User: The target is peptide methionine sulfoxide reductase MsrB, and the binder is an 81-residue minibinder.

Target sequence: MSKKNLDHLSEEQRYVTQEKGTEAPFTGELLHNKESGTYQCVCCGADLFSSDTKFDSGTGWPSFYDVMSSTAVKVEVDHSHGMVRQEVLCGSCNAHLGHVFNDGPDPTGLRYCINSLSLEFEKD

Starting design: GRRARRMRRLLREIRRIARRLREPLIERLVDRIERRVERFIAAGGNVSRAERDEMESGLNALAMWEPEFARPVAEILELAR

Predicted structure:
């Protein structure tokens, strides 16, 4: 497991990405971002999601119906809170990003529900 | 006080949503959330970091699972700050 430099992260970004925290809904800086560009892992800079797949889910977190590439993220089972959810991790550095659900829109039917604090946006 | 009453009204709204959805797993999660929020209220917010994190994590899990919970969850979290 490679060691990553996290000195650039705020305490809240560390809580989300390293301790599997979740930001409160409707608080994320990127929630309402509609600019064209790429959402990257705040920890390692890997490309994760395109603005083309972002949609308004009403949940209070940035939501995407697809990933940037087949290796952009990893999905693992999460048994917390007596629930079975699918945790989404950065494919490059294993940072916690959020969860994915099967109630999303066409074409994928997926809703990647991602903490704004796990992302950095690169405007086109 | 006023904060506690507002938080309890929001818990009742969450319970109403959960009952309408008729999902046993969601109802069990709501049961756990209600207990955690009531402990927070009873302590006047003077709970350990671990207790606060568990309450917030459960509320967020509920809102992420079912979008209809997003608004009342957000309001409880704002009041709990």
């Amino acid at each position: 497991m490679s060691k990553k430099n996290l000195d650039h992260l705020s305490e809240e970004q560390r809580y989300v990405t390293q301790e599997k925290g979740t930001e409160a809904p409707f608080t994320g800086e990127l929630l309402h971002n509609k600019e064209s560009g790429t959402y990257q892992c705040v920890c390692c800079g890997a490309d994760l999601f395109s603005s083309d797949t972002k949609f308004d889910s009403g949940t209070g977190w940035p939501s995407f119906y697809d990933v940037m590439s087949s290796t952009a993220v990893k999905v693992e089972v999460d048994h917390s809170h007596g629930m079975v959810r699918q945790e989404v991790l950065c494919g490059s550095c294993n940072a916690h990003l959020g969860h994915v659900f099967n109630d999303g829109p066409d074409p994928t039917g997926l809703r990647y529900c991602i903490n704004s604090l796990s992302l950095e946006f690169e405007k086109d | 006080g006023r904060r506690a009453r507002r938080m309890r009204r929001l818990l009742r709204e969450i319970r109403r949503i959960a009952r309408r959805l008729r999902e046993p797993l969601i109802e069990r999660l709501v049961d756990r959330i209600e207990r955690r929020v009531e402990r927070f209220i009873a302590a006047g917010g003077n709970v350990s970091r671990a207790e606060r994190d568990e309450m917030e994590s459960g509320l967020n899990a509920l809102a992420m699972w079912e979008p209809e919970f997003a608004r009342p969850v957000a309001e409880i979290l704002e009041l709990a700050r």

How does this design sit on the target?

Model: The model finds no dependable placement for this helical binder, so there are no starting contacts to describe. All structures and outcomes here are computed predictions, with no experimental measurements behind them.

User: With the start as the running best, what does binder Leu25 to Met do in helix 2?

Model: Predicted binding stays about the same. Met25, still hydrophobic but more flexible, rests against target Phe26, yet that brings no clear advantage and the mutation is not kept.

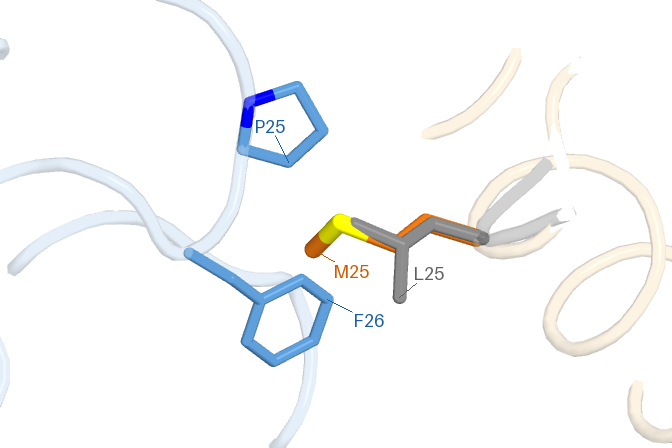
Leu25 to Met near target Pro25 and Phe26, with the old binder overlaid on the new pose, the old side chain gray, the new one orange and target residues blue. Dashes in these pictures mark polar contacts in a single prediction; the text counts only contacts that most of the models share.

User: What about Leu29 to Tyr and Arg36 to His in helix 2, with Arg81 to Pro at the binder's end?

Model: This variant is less likely to bind than the start, by the model. Neither has a reliable pose, so contacts cannot explain the difference.

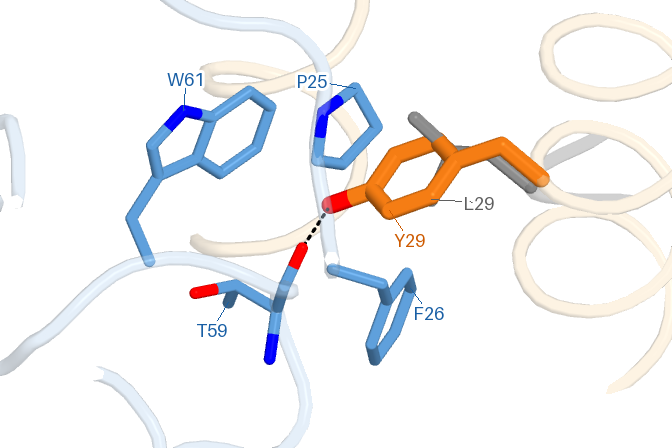
Leu29 to Tyr near target Phe26 and Trp61, with the old binder overlaid on the new pose.

User: And Ala70 to Tyr, in helix 4?

Model: The modelled interaction gets weaker. A large aromatic replaces a methyl group, but with the binder's placement still uncertain, crowding is only a guess.

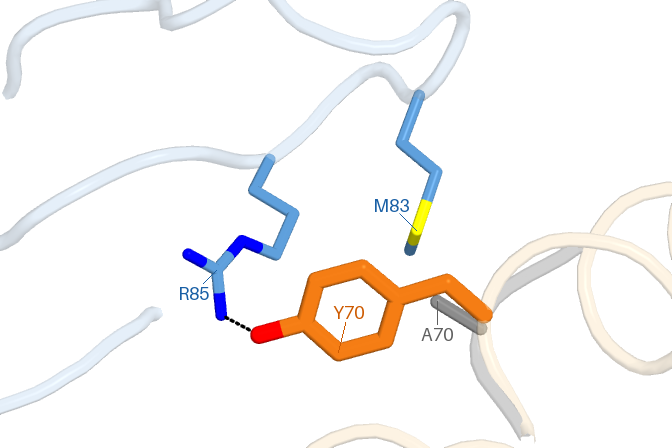
Ala70 to Tyr near target Met83 and Arg85, with the old binder overlaid on the new pose.

User: How does Leu25 to Phe fare with Ala63 to Gly, in helix 3, and Ala70 to Thr?

Model: The combination is predicted to diminish binding. Glycine can loosen a helix, but no trustworthy pose emerges and no single mutation can be blamed.

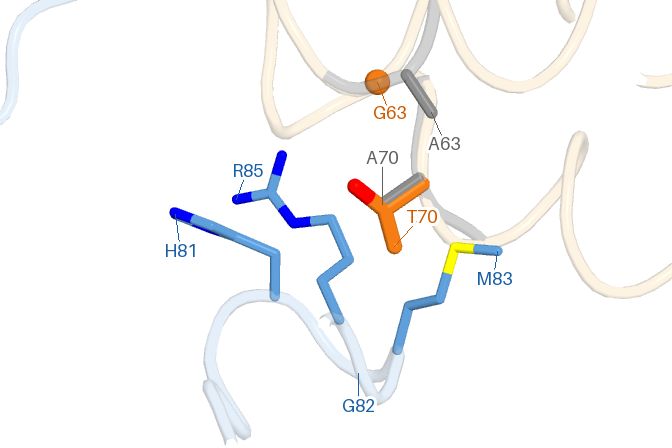
Ala70 to Thr and Ala63 to Gly near target His81 and Met83, with the old binder overlaid on the new pose.

User: What of Arg32 to Gln, Met64 to Tyr and Pro67 to Tyr?

Model: Binding is less likely, by the model. These mutations remove a charge from helix 2 and add rings to helices 3 and 4, leaving the placement unresolved.

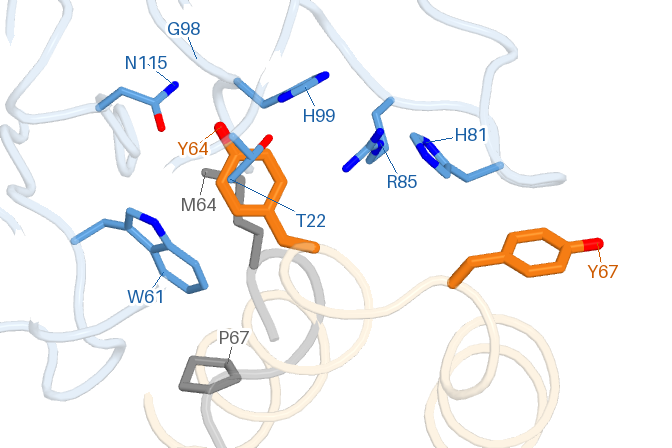
Met64 to Tyr and Pro67 to Tyr, with target Thr22, Trp61 and Arg85.

User: Suppose Leu25 to Phe comes with Arg36 to His and, in helix 3, Glu54 to Ile?

Model: The modelled interaction is weaker than the start's. The binder trades charged side chains for less polar ones, but there are no dependable contacts to interpret.

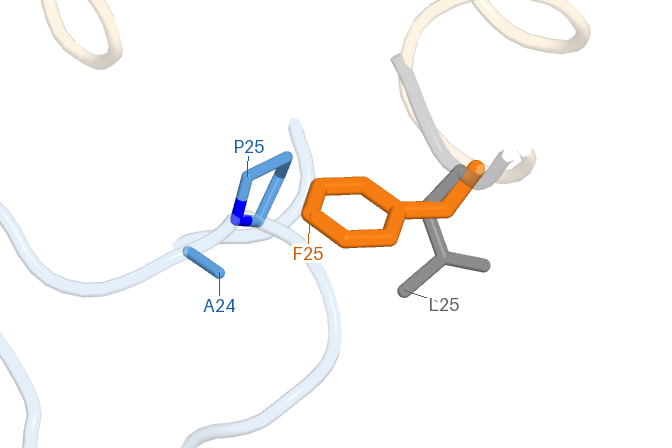
Leu25 to Phe near target Ala24 and Pro25, with the old binder overlaid on the new pose.

User: And Trp65 to Val, Pro67 to Ser and Ala70 to Trp?

Model: Together they are predicted to diminish binding. Helix 3 loses a large ring and helix 4 gains one, without a settled pose to show which matters.

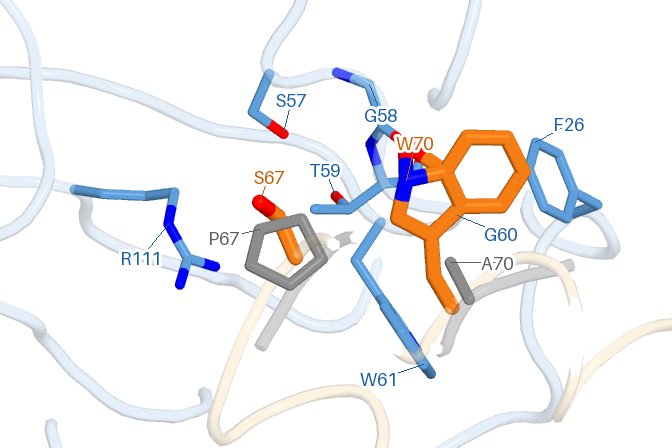
Ala70 to Trp and Pro67 to Ser, with target Phe26, Thr59 and Trp61.

User: What if Met64 to Thr accompanies Trp65 to Val and Ala70 to Trp?

Model: This variant is also less likely to bind, by the model. Threonine and valine branch close to the backbone, which helices tend to disfavor, though the uncertain pose leaves the cause open. The start remains the running best.

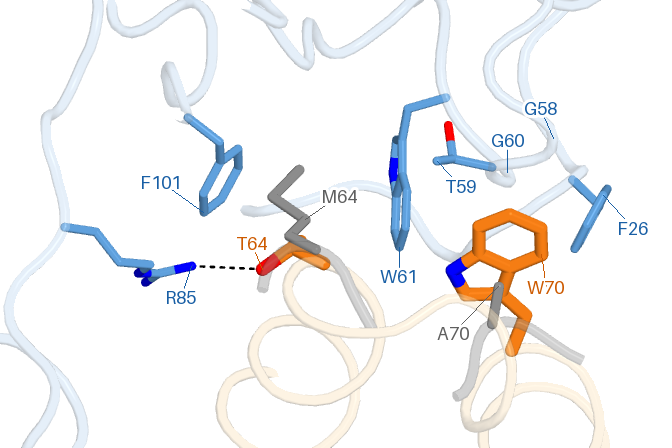
Met64 to Thr and Ala70 to Trp, with target Phe26, Trp61 and Phe101.

User: What does Leu25 to Glu do alone?

Model: It is predicted to boost binding greatly, and this variant becomes the running best. The binder now has a defined placement, with helix 3 against target Thr22, Trp61 and His81. Glu25 itself only grazes target Gly82, which hardly explains so large a gain. Possibly, replacing a hydrophobic side chain with a charged one discourages competing orientations.

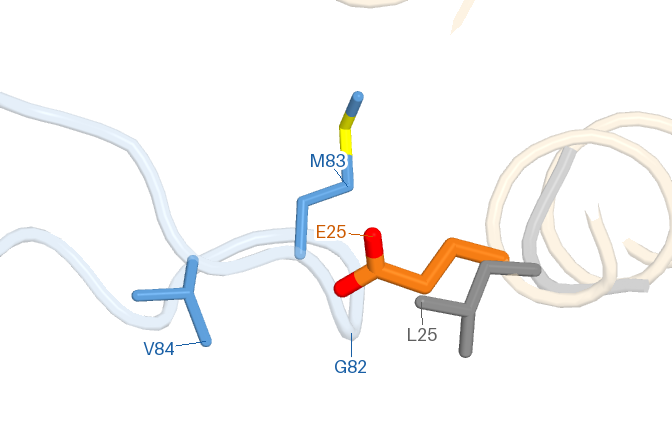
Leu25 to Glu beside target Gly82, Met83 and Val84.

User: With Glu25 carried forward, what about Ala63 to Leu?

Model: The modelled interaction gets much weaker. Ala63 lies against target Trp61, and with leucine the binder loses its defined placement. The likely reason is that helix 3 approaches this ring too closely to fit a larger side chain.

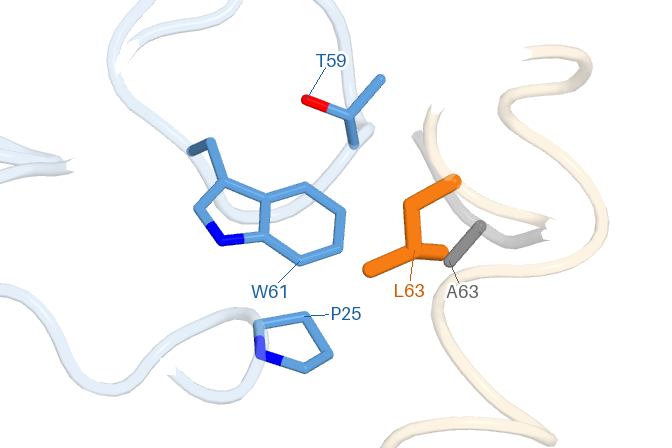
Ala63 to Leu near target Thr59 and Trp61, with the variant overlaid on the earlier pose.

User: And Ser57 to Leu, Ala63 to His and Pro67 to His?

Model: By the model, this variant is far less likely to bind. In the running best, binder Ser57 hydrogen-bonds to target His81, Ala63 meets target Trp61 and Pro67 touches target Thr59. The variant has no reliable pose. Leucine cannot make that hydrogen bond, and histidine may crowd position 63 as leucine seems to, but the effects cannot be separated.

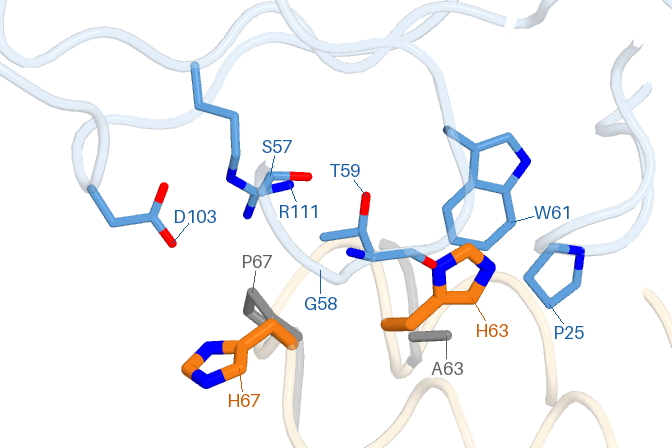
Ala63 to His and Pro67 to His near target Thr59 and Trp61, overlaid on the earlier pose.

User: What happens with Asp53 to Arg and Asn60 to Leu in helix 3, plus Pro67 to Ser?

Model: The modelled interaction gets much stronger, making this the running best. Asp53 has no consistent partner, whereas Arg53 lies against target Tyr15 and forms a salt bridge with target Glu19, a fitting role for a long, positive side chain. Leu60 gives up asparagine's hydrogen bond to the backbone of target Thr22, but still meets Thr22 and Trp61, now with a nonpolar surface. Ser67 touches target Thr59 as proline does. All three mutations carry forward, and none can take the credit alone.

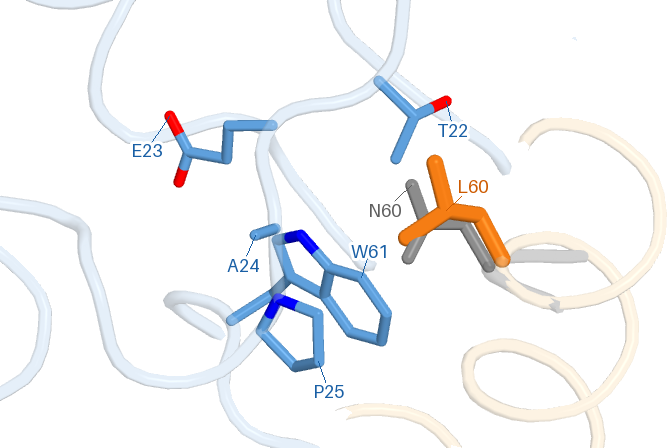
Asn60 to Leu beside target Thr22 and Trp61.

User: On that background, what does Met64 to Thr do?

Model: It is predicted to diminish binding. Met64 nestles among target Thr22, Trp61, Phe101 and Cys113, and its backbone hydrogen-bonds to target Arg111. Threonine keeps most of this and adds a hydrogen bond to target Arg85, but no longer reaches Thr22. Filling the pocket appears to be worth more than the added polar contact.

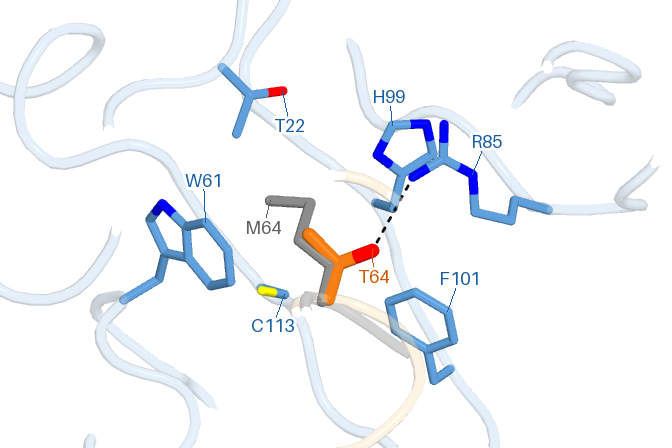
Met64 to Thr among target Thr22, Trp61, Arg85 and Phe101.

User: How about Leu29 to His, Leu60 to His and Ser67 to Gln?

Model: Binding becomes far less likely, by the model. Leu29 covers target Met83, Leu60 meets target Thr22 and Trp61, and Ser67 touches target Thr59, whereas the variant cannot be placed reliably. Polar rings may suit those leucine sites poorly, although the longer glutamine could also contribute.

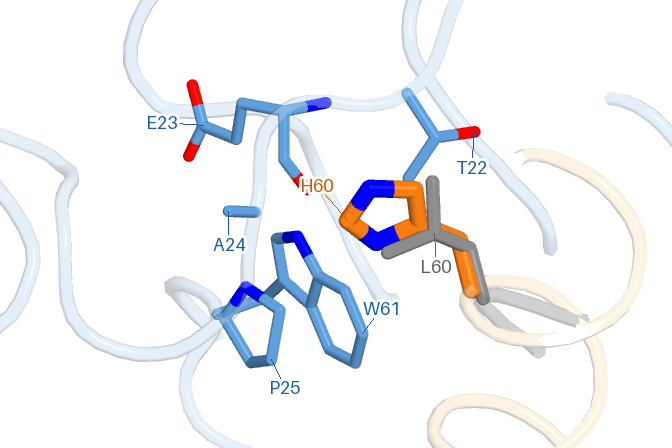
Leu60 to His near target Thr22 and Trp61, overlaid on the earlier pose.

User: What if Leu60 to Asn and Ser67 to Pro restore the starting residues, alongside Met64 to Ser?

Model: The modelled interaction weakens. Asn60 regains its hydrogen bond to the backbone of target Thr22, Pro67 still meets target Thr59, and binder Leu77 picks up target Ala24. Ser64 hydrogen-bonds to target Arg85 but loses methionine's contacts with target Thr22 and Cys113. As with threonine, the pocket may be underfilled, though the reversions could share the blame.

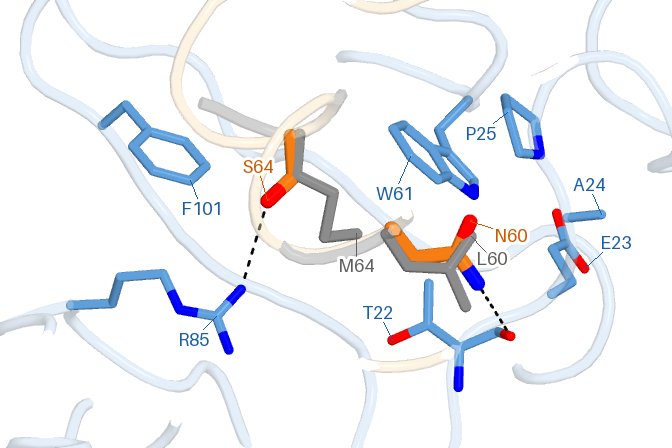
Met64 to Ser and Leu60 to Asn, with target Thr22, Trp61 and Arg85.

User: And Glu25 to Leu, Arg53 to Tyr and Trp65 to Ile?

Model: These are predicted to diminish binding sharply. Leu25 has no lasting target contact, and Tyr53 keeps target Tyr15 but cannot form the salt bridge with Glu19. Trp65 spans target Met83, Arg85 and Phe101, with a backbone hydrogen bond to target Arg111, while the smaller isoleucine retains only Met83. Around target His81, binder Arg32 gains packing and Arg36 a hydrogen bond, while binder Ala61 loses touch. Any of the three mutations could contribute to the drop.

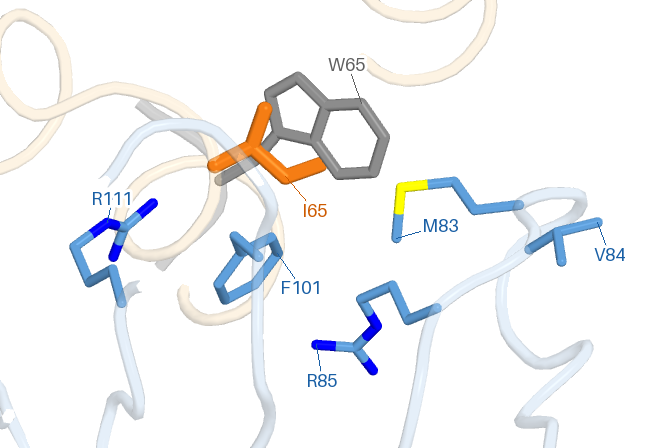
Trp65 to Ile beside target Met83, Arg85, Phe101 and Arg111.

User: What does Leu29 to Phe do?

Model: It makes the modelled interaction much weaker. Phenylalanine keeps leucine's contact with target Met83 and also reaches target His81. However, binder Arg32 loses its hydrogen bond to the His81 backbone, and binder Ala61 no longer rests on that residue. The bulkier ring seems to disturb how its neighbors fit this loop.

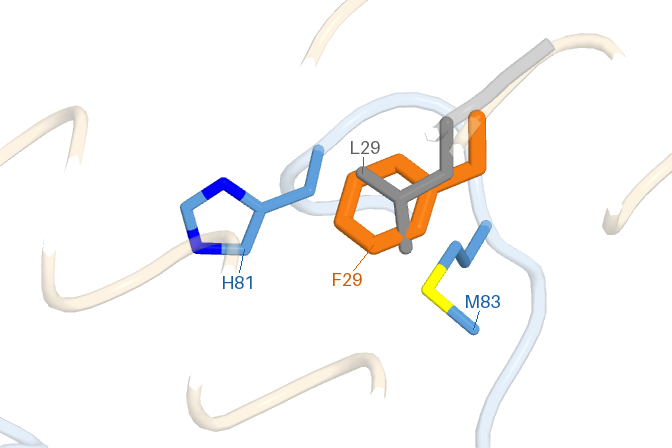
Leu29 to Phe beside target His81 and Met83.

User: And Glu25 to Asn?

Model: The variant is far less likely to bind, by the model. In the running best, Glu25 just brushes target Gly82, Met83 and Val84, and the shorter, neutral asparagine makes no consistent contact. Such light contacts do not explain the size of the loss, but the result suggests that glutamate's charge or reach matters beyond polarity alone.

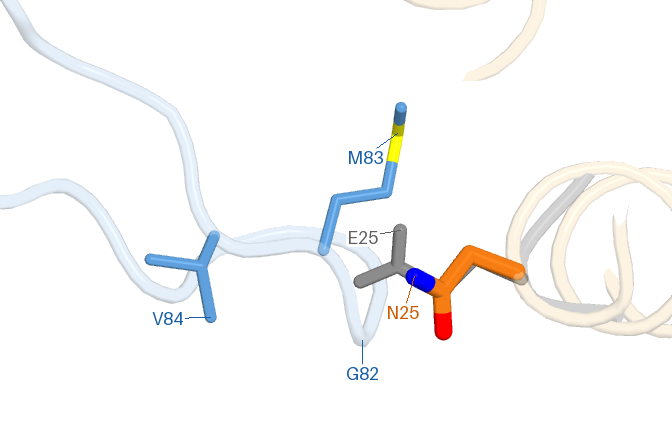
Glu25 to Asn near target Gly82, Met83 and Val84.

User: What about Ala74 to Leu, in helix 4?

Model: This mutation is predicted to diminish binding. Ala74 sits against target Phe26, whereas leucine only skims target Pro25 and Phe26. Binder Ala61 loses target His81 and binder Ala70 loses target Thr59, although Glu25 gains a hydrogen bond to the backbone of target Val84. The added bulk probably shifts the binder away from its close fit.

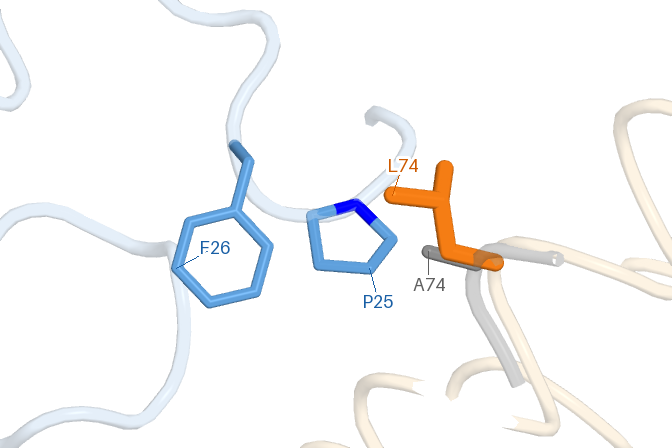
Ala74 to Leu beside target Pro25 and Phe26.

User: Which design is best overall?

Model: It is the variant carrying Leu25 to Glu, Asp53 to Arg, Asn60 to Leu and Pro67 to Ser. By the model, it is far more likely to bind than the start, and its interface is predicted with confidence.

Final design: GRRARRMRRLLREIRRIARRLREPEIERLVDRIERRVERFIAAGGNVSRAERREMESGLLALAMWESEFARPVAEILELAR

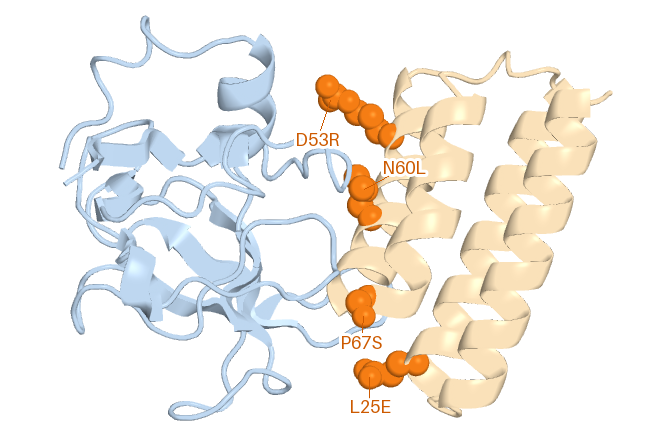
The whole final complex, with the target pale blue, the binder pale orange and side chains that differ from the start as orange spheres.

User: What does this target want from a binder?

Model: The predictions favor a hydrophobic center on helix 3. A long, nonpolar Met64 fills the pocket lined by target Thr22, Trp61, Phe101 and Cys113, while the broad ring of Trp65 covers target Met83, Arg85 and Phe101. Both backbones hydrogen-bond to target Arg111. Nonpolar Leu60, positive Arg53 facing target Tyr15 and Glu19, and small Ser67 are favored as a group.

At the target loop around His81 and Met83, the predictions favor leucine at binder position 29, supported by compact Ala61 and hydrogen bonds from Arg32 and Ser57. Glutamate is strongly preferred at binder position 25, despite its faint contacts. Alanine suits binder positions 63, 70 and 74, close to target Trp61, Thr59 and Phe26, though the evidence at 70 is less direct.

The predictions disfavor extra bulk at those alanines or at position 29, short polar side chains at 64, and replacing Glu25. A new hydrogen bond does not appear to repay lost packing here.